# Side-chain replacements in a nanobody against a Burkholderiales response regulator

The target was a response regulator transcription factor from Burkholderiales, possibly a single domain of it.

Target sequence: MPPAYRIAVVESDDLMRQLIVQWLAEAGHTVTVAQPGTLAGLQVDLVIANVSSPRSAAPLVRRLKALQHVPLIVLSARLGRGQGTSAPLIGQLGAAAVLPKPFTHGELMQAVETAMG

Starting nanobody, numbered sequentially along the chain: QVQLVESGGGLVQPGGSLRLSCAASGSISSLKDMGWYRQAPGKQRELVAHIFSRGNTIYADSVKGRFTISRDNAKNTVYLQMNSLKPEDTAVYYCNEGEPVVGSSGELALDVAESWGQGTQVTVSS

Computed backbone of the complex, before any changes:
Amino acid sequence: MPPAYRIAVVESDDLMRQLIVQWLAEAGHTVTVAQPGTLAGLQVDLVIANVSSPRSAAPLVRRLKALQHVPLIVLSARLGRGQGTSAPLIGQLGAAAVLPKPFTHGELMQAVETAMG
Amino acid sequence: QVQLVESGGGLVQPGGSLRLSCAASGSISSLKDMGWYRQAPGKQRELVAHIFSRGNTIYADSVKGRFTISRDNAKNTVYLQMNSLKPEDTAVYYCNEGEPVVGSSGELALDVAESWGQGTQVTVSS
Repeated sequence: MPPAYRIAVVESDDLMRQLIVQWLAEAGHTVTVAQPGTLAGLQVDLVIANVSSPRSAAPLVRRLKALQHVPLIVLSARLGRGQGTSAPLIGQLGAAAVLPKPFTHGELMQAVETAMG
Repeated sequence: QVQLVESGGGLVQPGGSLRLSCAASGSISSLKDMGWYRQAPGKQRELVAHIFSRGNTIYADSVKGRFTISRDNAKNTVYLQMNSLKPEDTAVYYCNEGEPVVGSSGELALDVAESWGQGTQVTVSS
């Protein structure tokens, strides 16, 4: 059986969140919808979080520092635009990966595999 | 190749209902991932509702509780039941096959759809 992970999803857009949650659940993962303020109370293997701007990243980073050994996938609509390349955003957040929007089902699954592998 | 034809649109007063149909033509044994989209003048086409191959559904926040997507595999047809219609629902409605992609808010697009039908016009006005 493929590995099943406990995954926290931080995404405020309801439709995108529903889609991400559906895809992860279909792969057998246990998905918890979270806010940055609730991450520290969760026992999860992976965090997938939308970051739409540097200003919205700070609460997420603070909460993620409370979670030992939990990789982070950052979802971003504006990779590189106005922010340079994705490398500065990854460095600022300590992310395992950045997944640019738009992304497909397969791209999400590949990002999870990469972050966990 | 499956051809999809939208129908059931029309003019309706606020608070009214319409049922849109998306009929598949040609040889198809089942419908898979199917979605309804809409495009108002001057706006981007947006996903309204999606039904997954396994039957689960998702909805845009603006239509939750008012619209219902369903599938009848015996008729090769996907429906969108639209209740409590508002002027903001005025748009051309399109169906298409394939999984959606996750994009910017309000800008979800069908990953594999490179062509769209004529759609069906829904107009909500007094």

All structures and changes in binding described here were predicted by computer, not measured in the lab.

## Trial 1: proline 100 to methionine and serine 104 to glutamate

Predicted affinity for this pair of CDR3 replacements declined steeply from the parent sequence, the best design so far. The binder's Pro100 had packed against target Leu19, while Ser104 had grazed target Met16, Ala77 and Lys101. The variant had no reliable pose, and the two effects could not be separated.

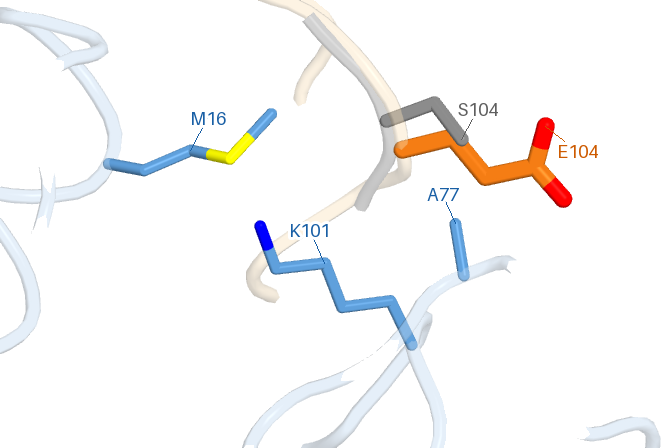
Serine 104 to glutamate near target Met16, Ala77 and Lys101, with the old side chain gray, the new one orange and target residues blue. Here and below, any dashes link polar atoms that lie close in one sampled model; the description keeps to bonds found in a majority of the models.

## Trial 2: aspartate 33 to glycine

The Gly33 variant looked like a worse binder than the parent sequence in the prediction. Asp33, in CDR1, had no steady target contact, so contacts did not explain why the pose became uncertain. Glycine may have loosened the nanobody's own structure.

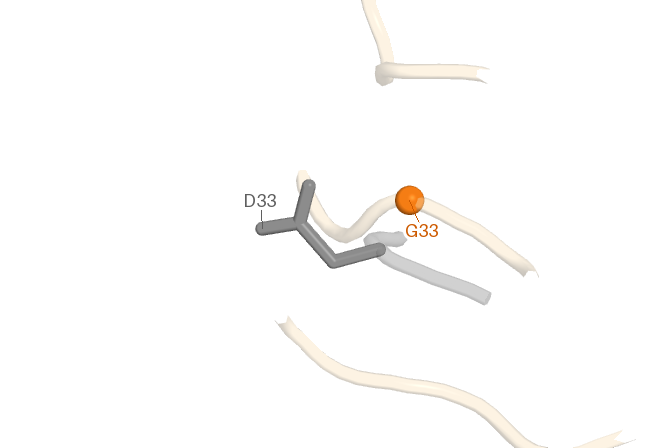
Aspartate 33 to glycine, with no target residue close enough to draw.

## Trial 3: proline 100 to phenylalanine

The model indicated severely impaired binding for phenylalanine 100. Proline had rested on target Leu19, and the variant could not be placed with confidence. Since methionine here had also accompanied a large decline, the site may need proline's compactness or its restraint on the backbone.

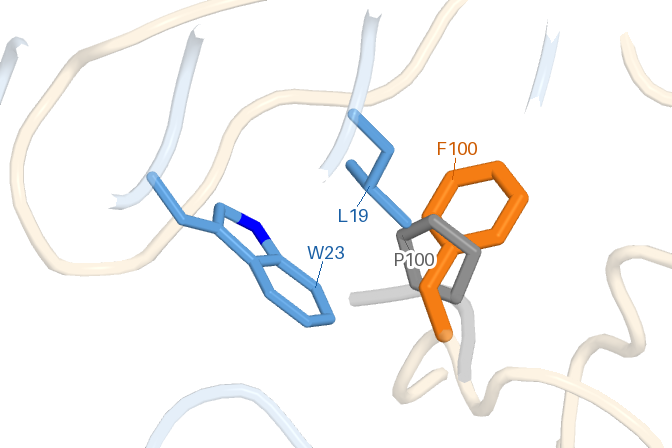
Proline 100 to phenylalanine beside target Leu19 and Trp23.

## Trial 4: leucine 108 to isoleucine

Predicted affinity with isoleucine 108 improved on the parent sequence. In CDR3, Leu108 had packed against target Leu15 and Met16. Isoleucine touched both and Leu19 too, while binder Val101 lost its contact with target Pro102. Isoleucine is similarly hydrophobic but branches nearer the backbone, a shape that may suit this nonpolar helical surface. It was carried forward.

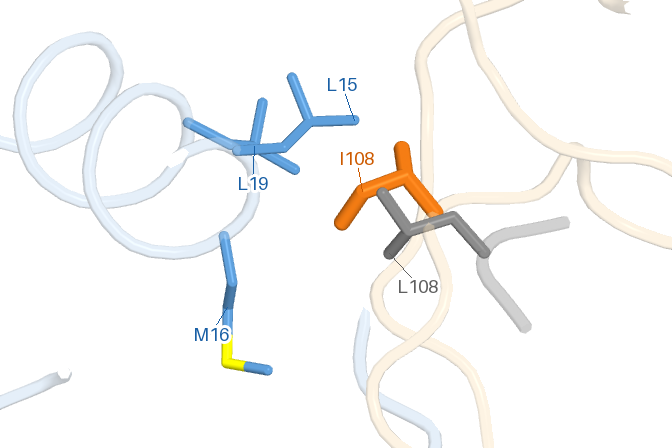
Leucine 108 to isoleucine against target Leu15, Met16 and Leu19.

## Trial 5: phenylalanine 52 to glycine

The Gly52 variant was predicted to be a far worse binder than the parent sequence. The CDR2 ring had covered target Leu19 and Gln22, and no dependable pose emerged without it. Removing the side chain probably left a gap over the target helix.

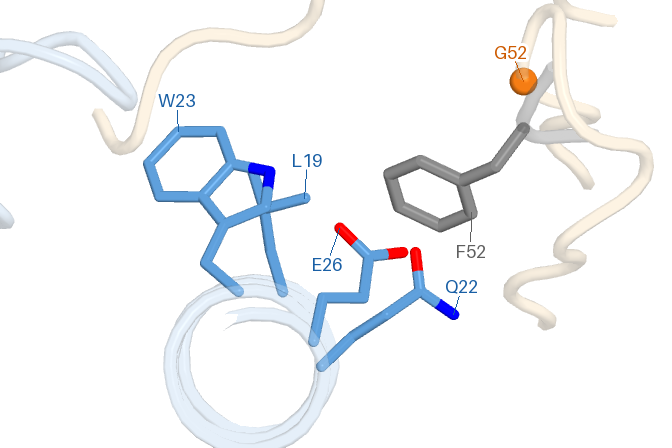
Phenylalanine 52 to glycine near target Leu19, Gln22, Trp23 and Glu26.

## Trial 6: valine 112 to glutamate

Modelled binding was essentially unaltered by glutamate 112. Neither residue at this CDR3 position steadily touched the target, which may explain why a charge was tolerated. The parent sequence stayed as it was.

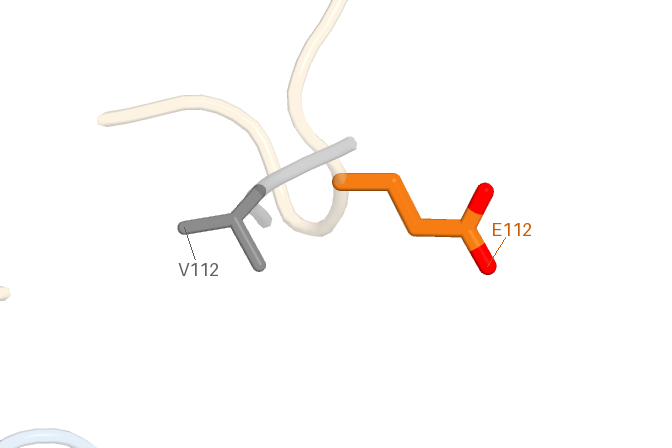
Valine 112 to glutamate, with no target residue within drawing range.

## Trial 7: asparagine 56 to leucine and glycine 106 to leucine

Predicted affinity for the two leucines fell far below that of the parent sequence. Asn56, in CDR2, had packed against and hydrogen-bonded to target Gln22, while Gly106, in CDR3, had brushed target Met16 and Lys101. The variant's pose was unreliable. Leucine's side chain cannot hydrogen-bond and needs much more room than glycine, so either replacement could have been responsible.

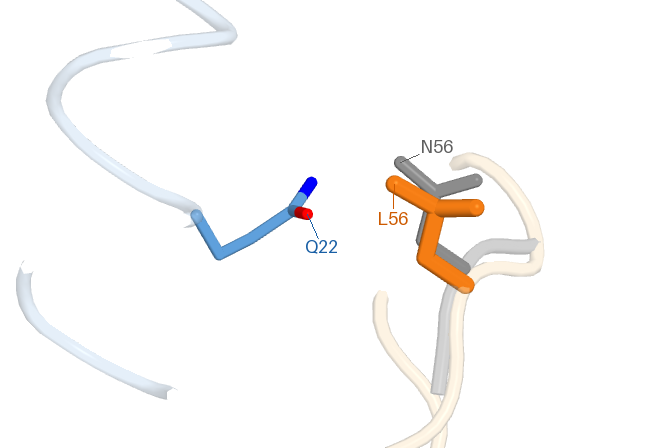
Asparagine 56 to leucine beside target Gln22.

## Trial 8: valine 112 to glutamate and glutamate 114 to threonine

This variant looked like a better binder than the parent sequence in the model. Neither CDR3 position had a steady target contact before or after, leaving the gain unexplained by contacts. Glutamate 112 alone had been neutral, which pointed to threonine 114, by itself or in combination. Both replacements were kept.

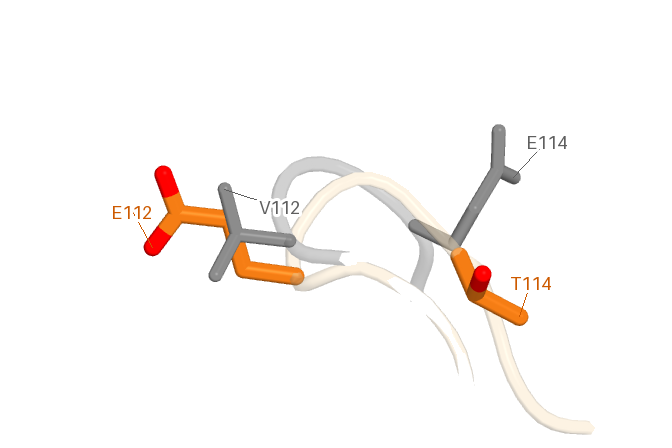
Valine 112 to glutamate and glutamate 114 to threonine, with no target residue near enough to show.

## Trial 9: serine 104 to glutamate and aspartate 111 to serine

The model showed about the same binding for this pair. Ser104 had skimmed target Ala77, Arg78, Lys101 and Pro102, whereas glutamate packed on Pro102 and formed no salt bridge with the nearby basic residues. Position 111, also in CDR3, remained without steady contact. Neither replacement was kept.

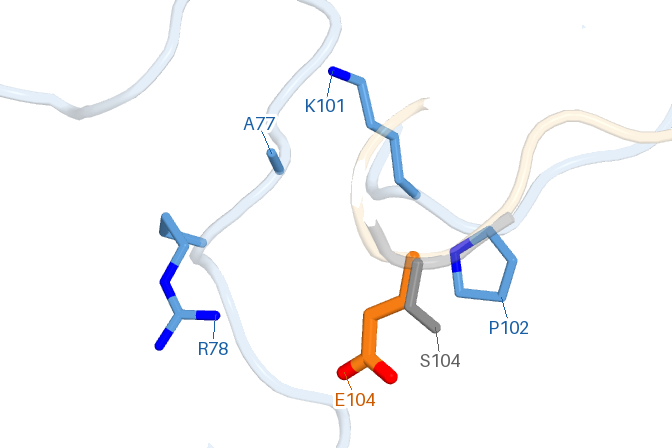
Serine 104 to glutamate near target Ala77, Arg78, Lys101 and Pro102.

## Trial 10: serine 104 to glutamate

With glutamate 104 alone, predicted affinity declined from the parent sequence. Like serine, it only grazed target Ala77, Lys101 and Pro102, and the light touch on Arg78 disappeared. Serine 111 may therefore have offset a cost in the previous trial, although the contacts did not show how.

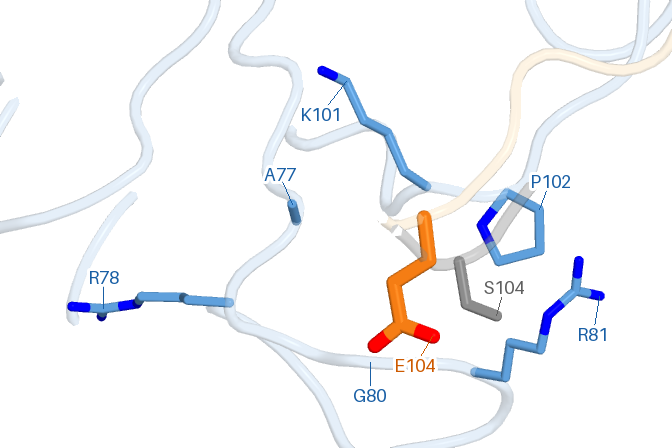
Serine 104 to glutamate amid target Ala77, Arg78, Gly80, Arg81, Lys101 and Pro102.

## Trial 11: isoleucine 108 to leucine

The Leu108 variant was predicted to bind less well than the parent sequence. This time leucine packed against target Leu15, Met16 and Leu19, just as isoleucine did. Isoleucine's advantage thus held in both directions, and probably arose from finer fit or loop shape rather than from simply reaching Leu19.

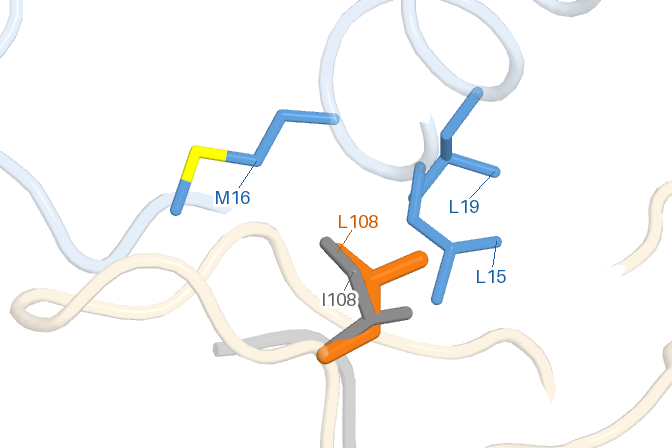
Isoleucine 108 to leucine against target Leu15, Met16 and Leu19.

## Trial 12: serine 104 to asparagine

Modelled binding was impaired by asparagine 104. It kept serine's faint contacts with target Ala77, Lys101 and Pro102, but not Arg78. As this residue is uncharged, size seemed a likelier problem here than charge.

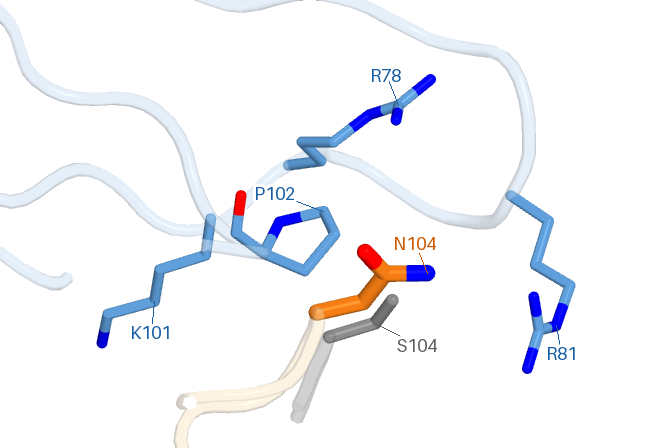
Serine 104 to asparagine near target Arg78, Arg81, Lys101 and Pro102.

## Trial 13: serine 104 to tyrosine

Predicted affinity with tyrosine 104 dropped below that of the parent sequence. The ring packed against target Ala77, Lys101 and Pro102, which serine had only skimmed, but binder Val101 lost contact with target Thr104. All three larger residues tested singly here had fared worse, suggesting that a small one lets the loop sit better.

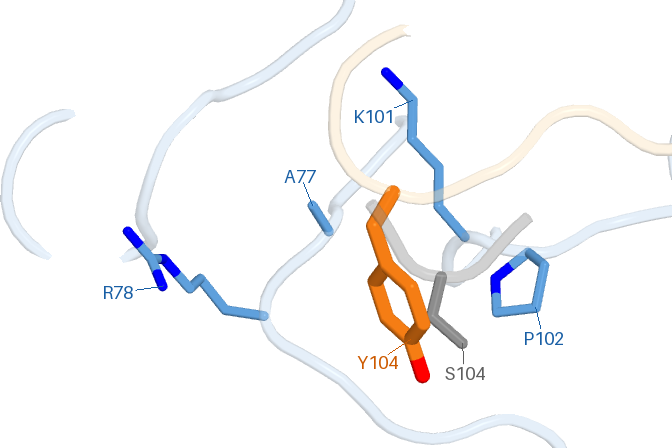
Serine 104 to tyrosine beside target Ala77, Arg78, Lys101 and Pro102.

## Trial 14: glycine 106 to proline

The Pro106 variant looked like a much worse binder than the parent sequence in the prediction. Glycine had brushed target Lys101, while proline brushed Asp13 and Met16 instead. Binder Val101 gained packing on target Phe103, and Val102 on target Leu19, yet these additions did not rescue the design. The loop may need a backbone shape or tight clearance that glycine allows.

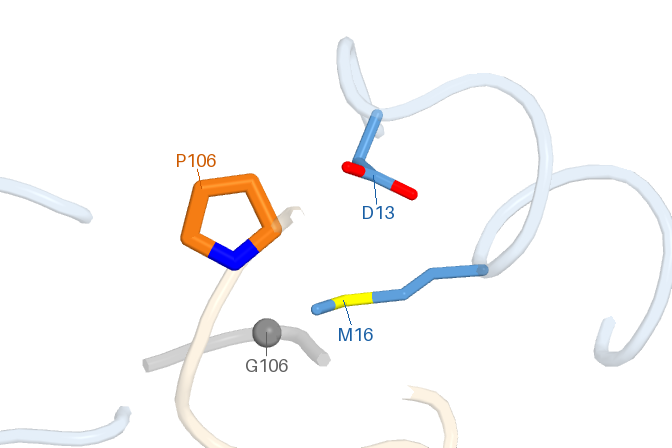
Glycine 106 to proline near target Asp13 and Met16, with the old binder laid onto the new pose.

## Trial 15: asparagine 56 to serine and glutamate 99 to aspartate

The model indicated little change in binding for this pair. Ser56 kept the hydrogen bond to target Gln22 but lost the packing. In CDR3, Glu99 had packed against and hydrogen-bonded to target His105 while lying near the like-charged Glu26, and the shorter aspartate did none of this. Relief of repulsion may have balanced the lost contacts. The parent sequence was retained.

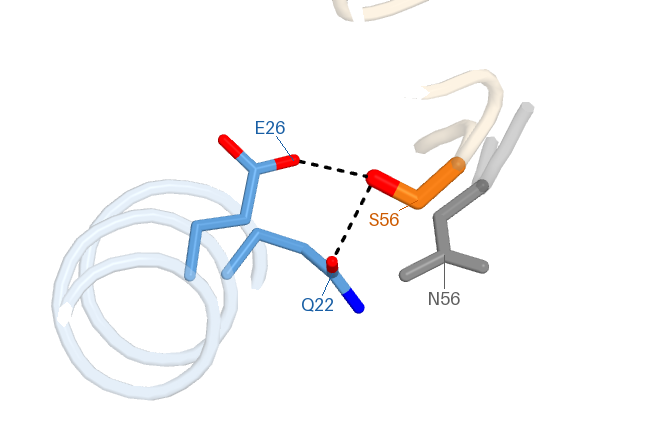
Asparagine 56 to serine near target Gln22 and Glu26.

## Trial 16: tyrosine 59 to isoleucine and glycine 106 to tryptophan

Predicted affinity for these replacements declined sharply from the parent sequence. Position 59, in CDR2, kept its backbone hydrogen bond to target Gln18. Where glycine had grazed target Lys101, Trp106 packed on Leu15, Met16 and Leu19, and binder Ile108 lost Leu15 and Met16. Binder Val102 also traded target Lys101 for Leu19. Tryptophan appeared to displace Ile108, though its effect was not isolated.

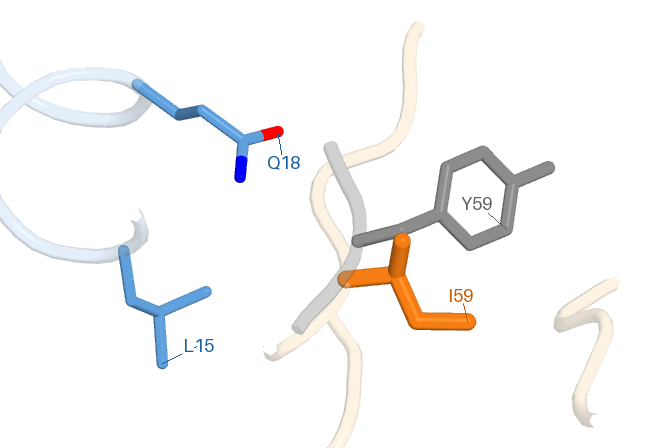
Tyrosine 59 to isoleucine near target Leu15 and Gln18.

## Trial 17: tyrosine 59 to threonine

The Thr59 variant was predicted to be neither a better nor a worse binder than the parent sequence, and was not kept. The hydrogen bond to target Gln18 persisted, and binder Asp61 gained a backbone hydrogen bond to target Asp14. Position 59 bonded through its main chain, which probably made the side chain less important.

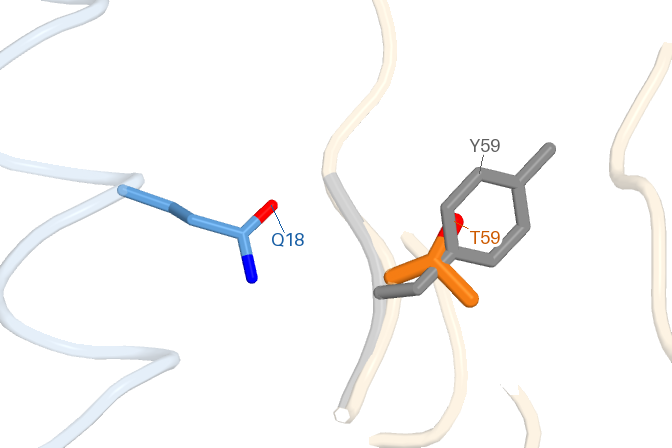
Tyrosine 59 to threonine beside target Gln18.

## Trial 18: leucine 110 to alanine

Modelled binding improved with alanine 110, which was carried forward. Neither residue at this CDR3 position steadily touched the target, so contacts offered no explanation. The smaller side chain may have helped the loop settle.

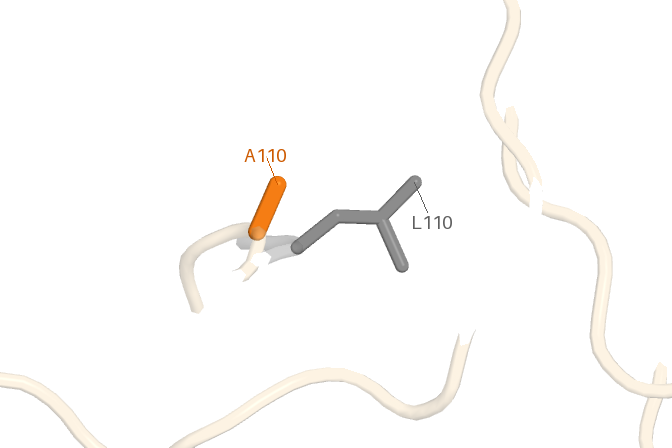
Leucine 110 to alanine, with no target residue close enough to draw.

## The resulting design

The best design combined leucine 108 to isoleucine, leucine 110 to alanine, valine 112 to glutamate and glutamate 114 to threonine. It had a confidently modelled interface and was predicted to bind far better than the starting nanobody.

Final sequence: QVQLVESGGGLVQPGGSLRLSCAASGSISSLKDMGWYRQAPGKQRELVAHIFSRGNTIYADSVKGRFTISRDNAKNTVYLQMNSLKPEDTAVYYCNEGEPVVGSSGEIAADEATSWGQGTQVTVSS

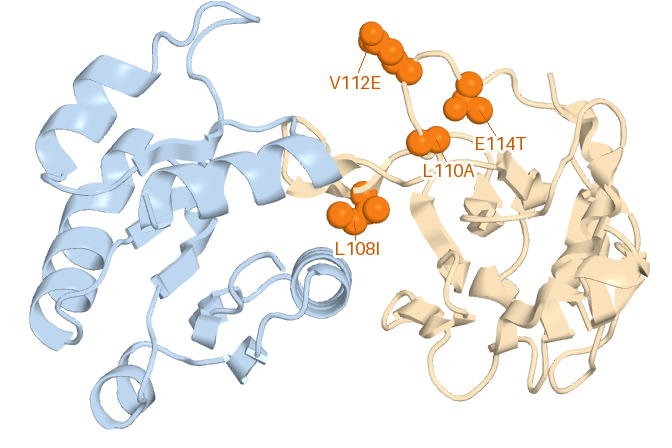
The whole final complex, with the target pale blue, the binder pale orange and side chains that differ from the start as orange spheres.

## What this target wants from a binder

The predictions favored hydrophobic cover for target Leu15, Met16 and Leu19, supplied by binder Leu47, Phe52, Ile58, Pro100 and Ile108. Trials supported a large side chain at 52, proline at 100, and isoleucine over leucine at 108. Binder Val101 rested on target Thr104, while Val102 packed against target Met16, Trp23 and Phe103 and paired its backbone with Phe103. Neither valine was varied.

Around this core, the models placed a small polar binder residue at 56 bonding to target Gln22, the backbone of 59 bonding to target Gln18, and binder Lys64 in a salt bridge with target Asp14. Binder Glu99's contact with target His105 appeared dispensable in the one pair that tested it.

The predictions disfavored glycine at binder positions 33 and 52, larger residues at 100 and 104, and every variant that replaced Gly106, even when new contacts formed. They favored Ala110 and the Glu112–Thr114 pair, so CDR3 positions without steady target contact were also worth varying.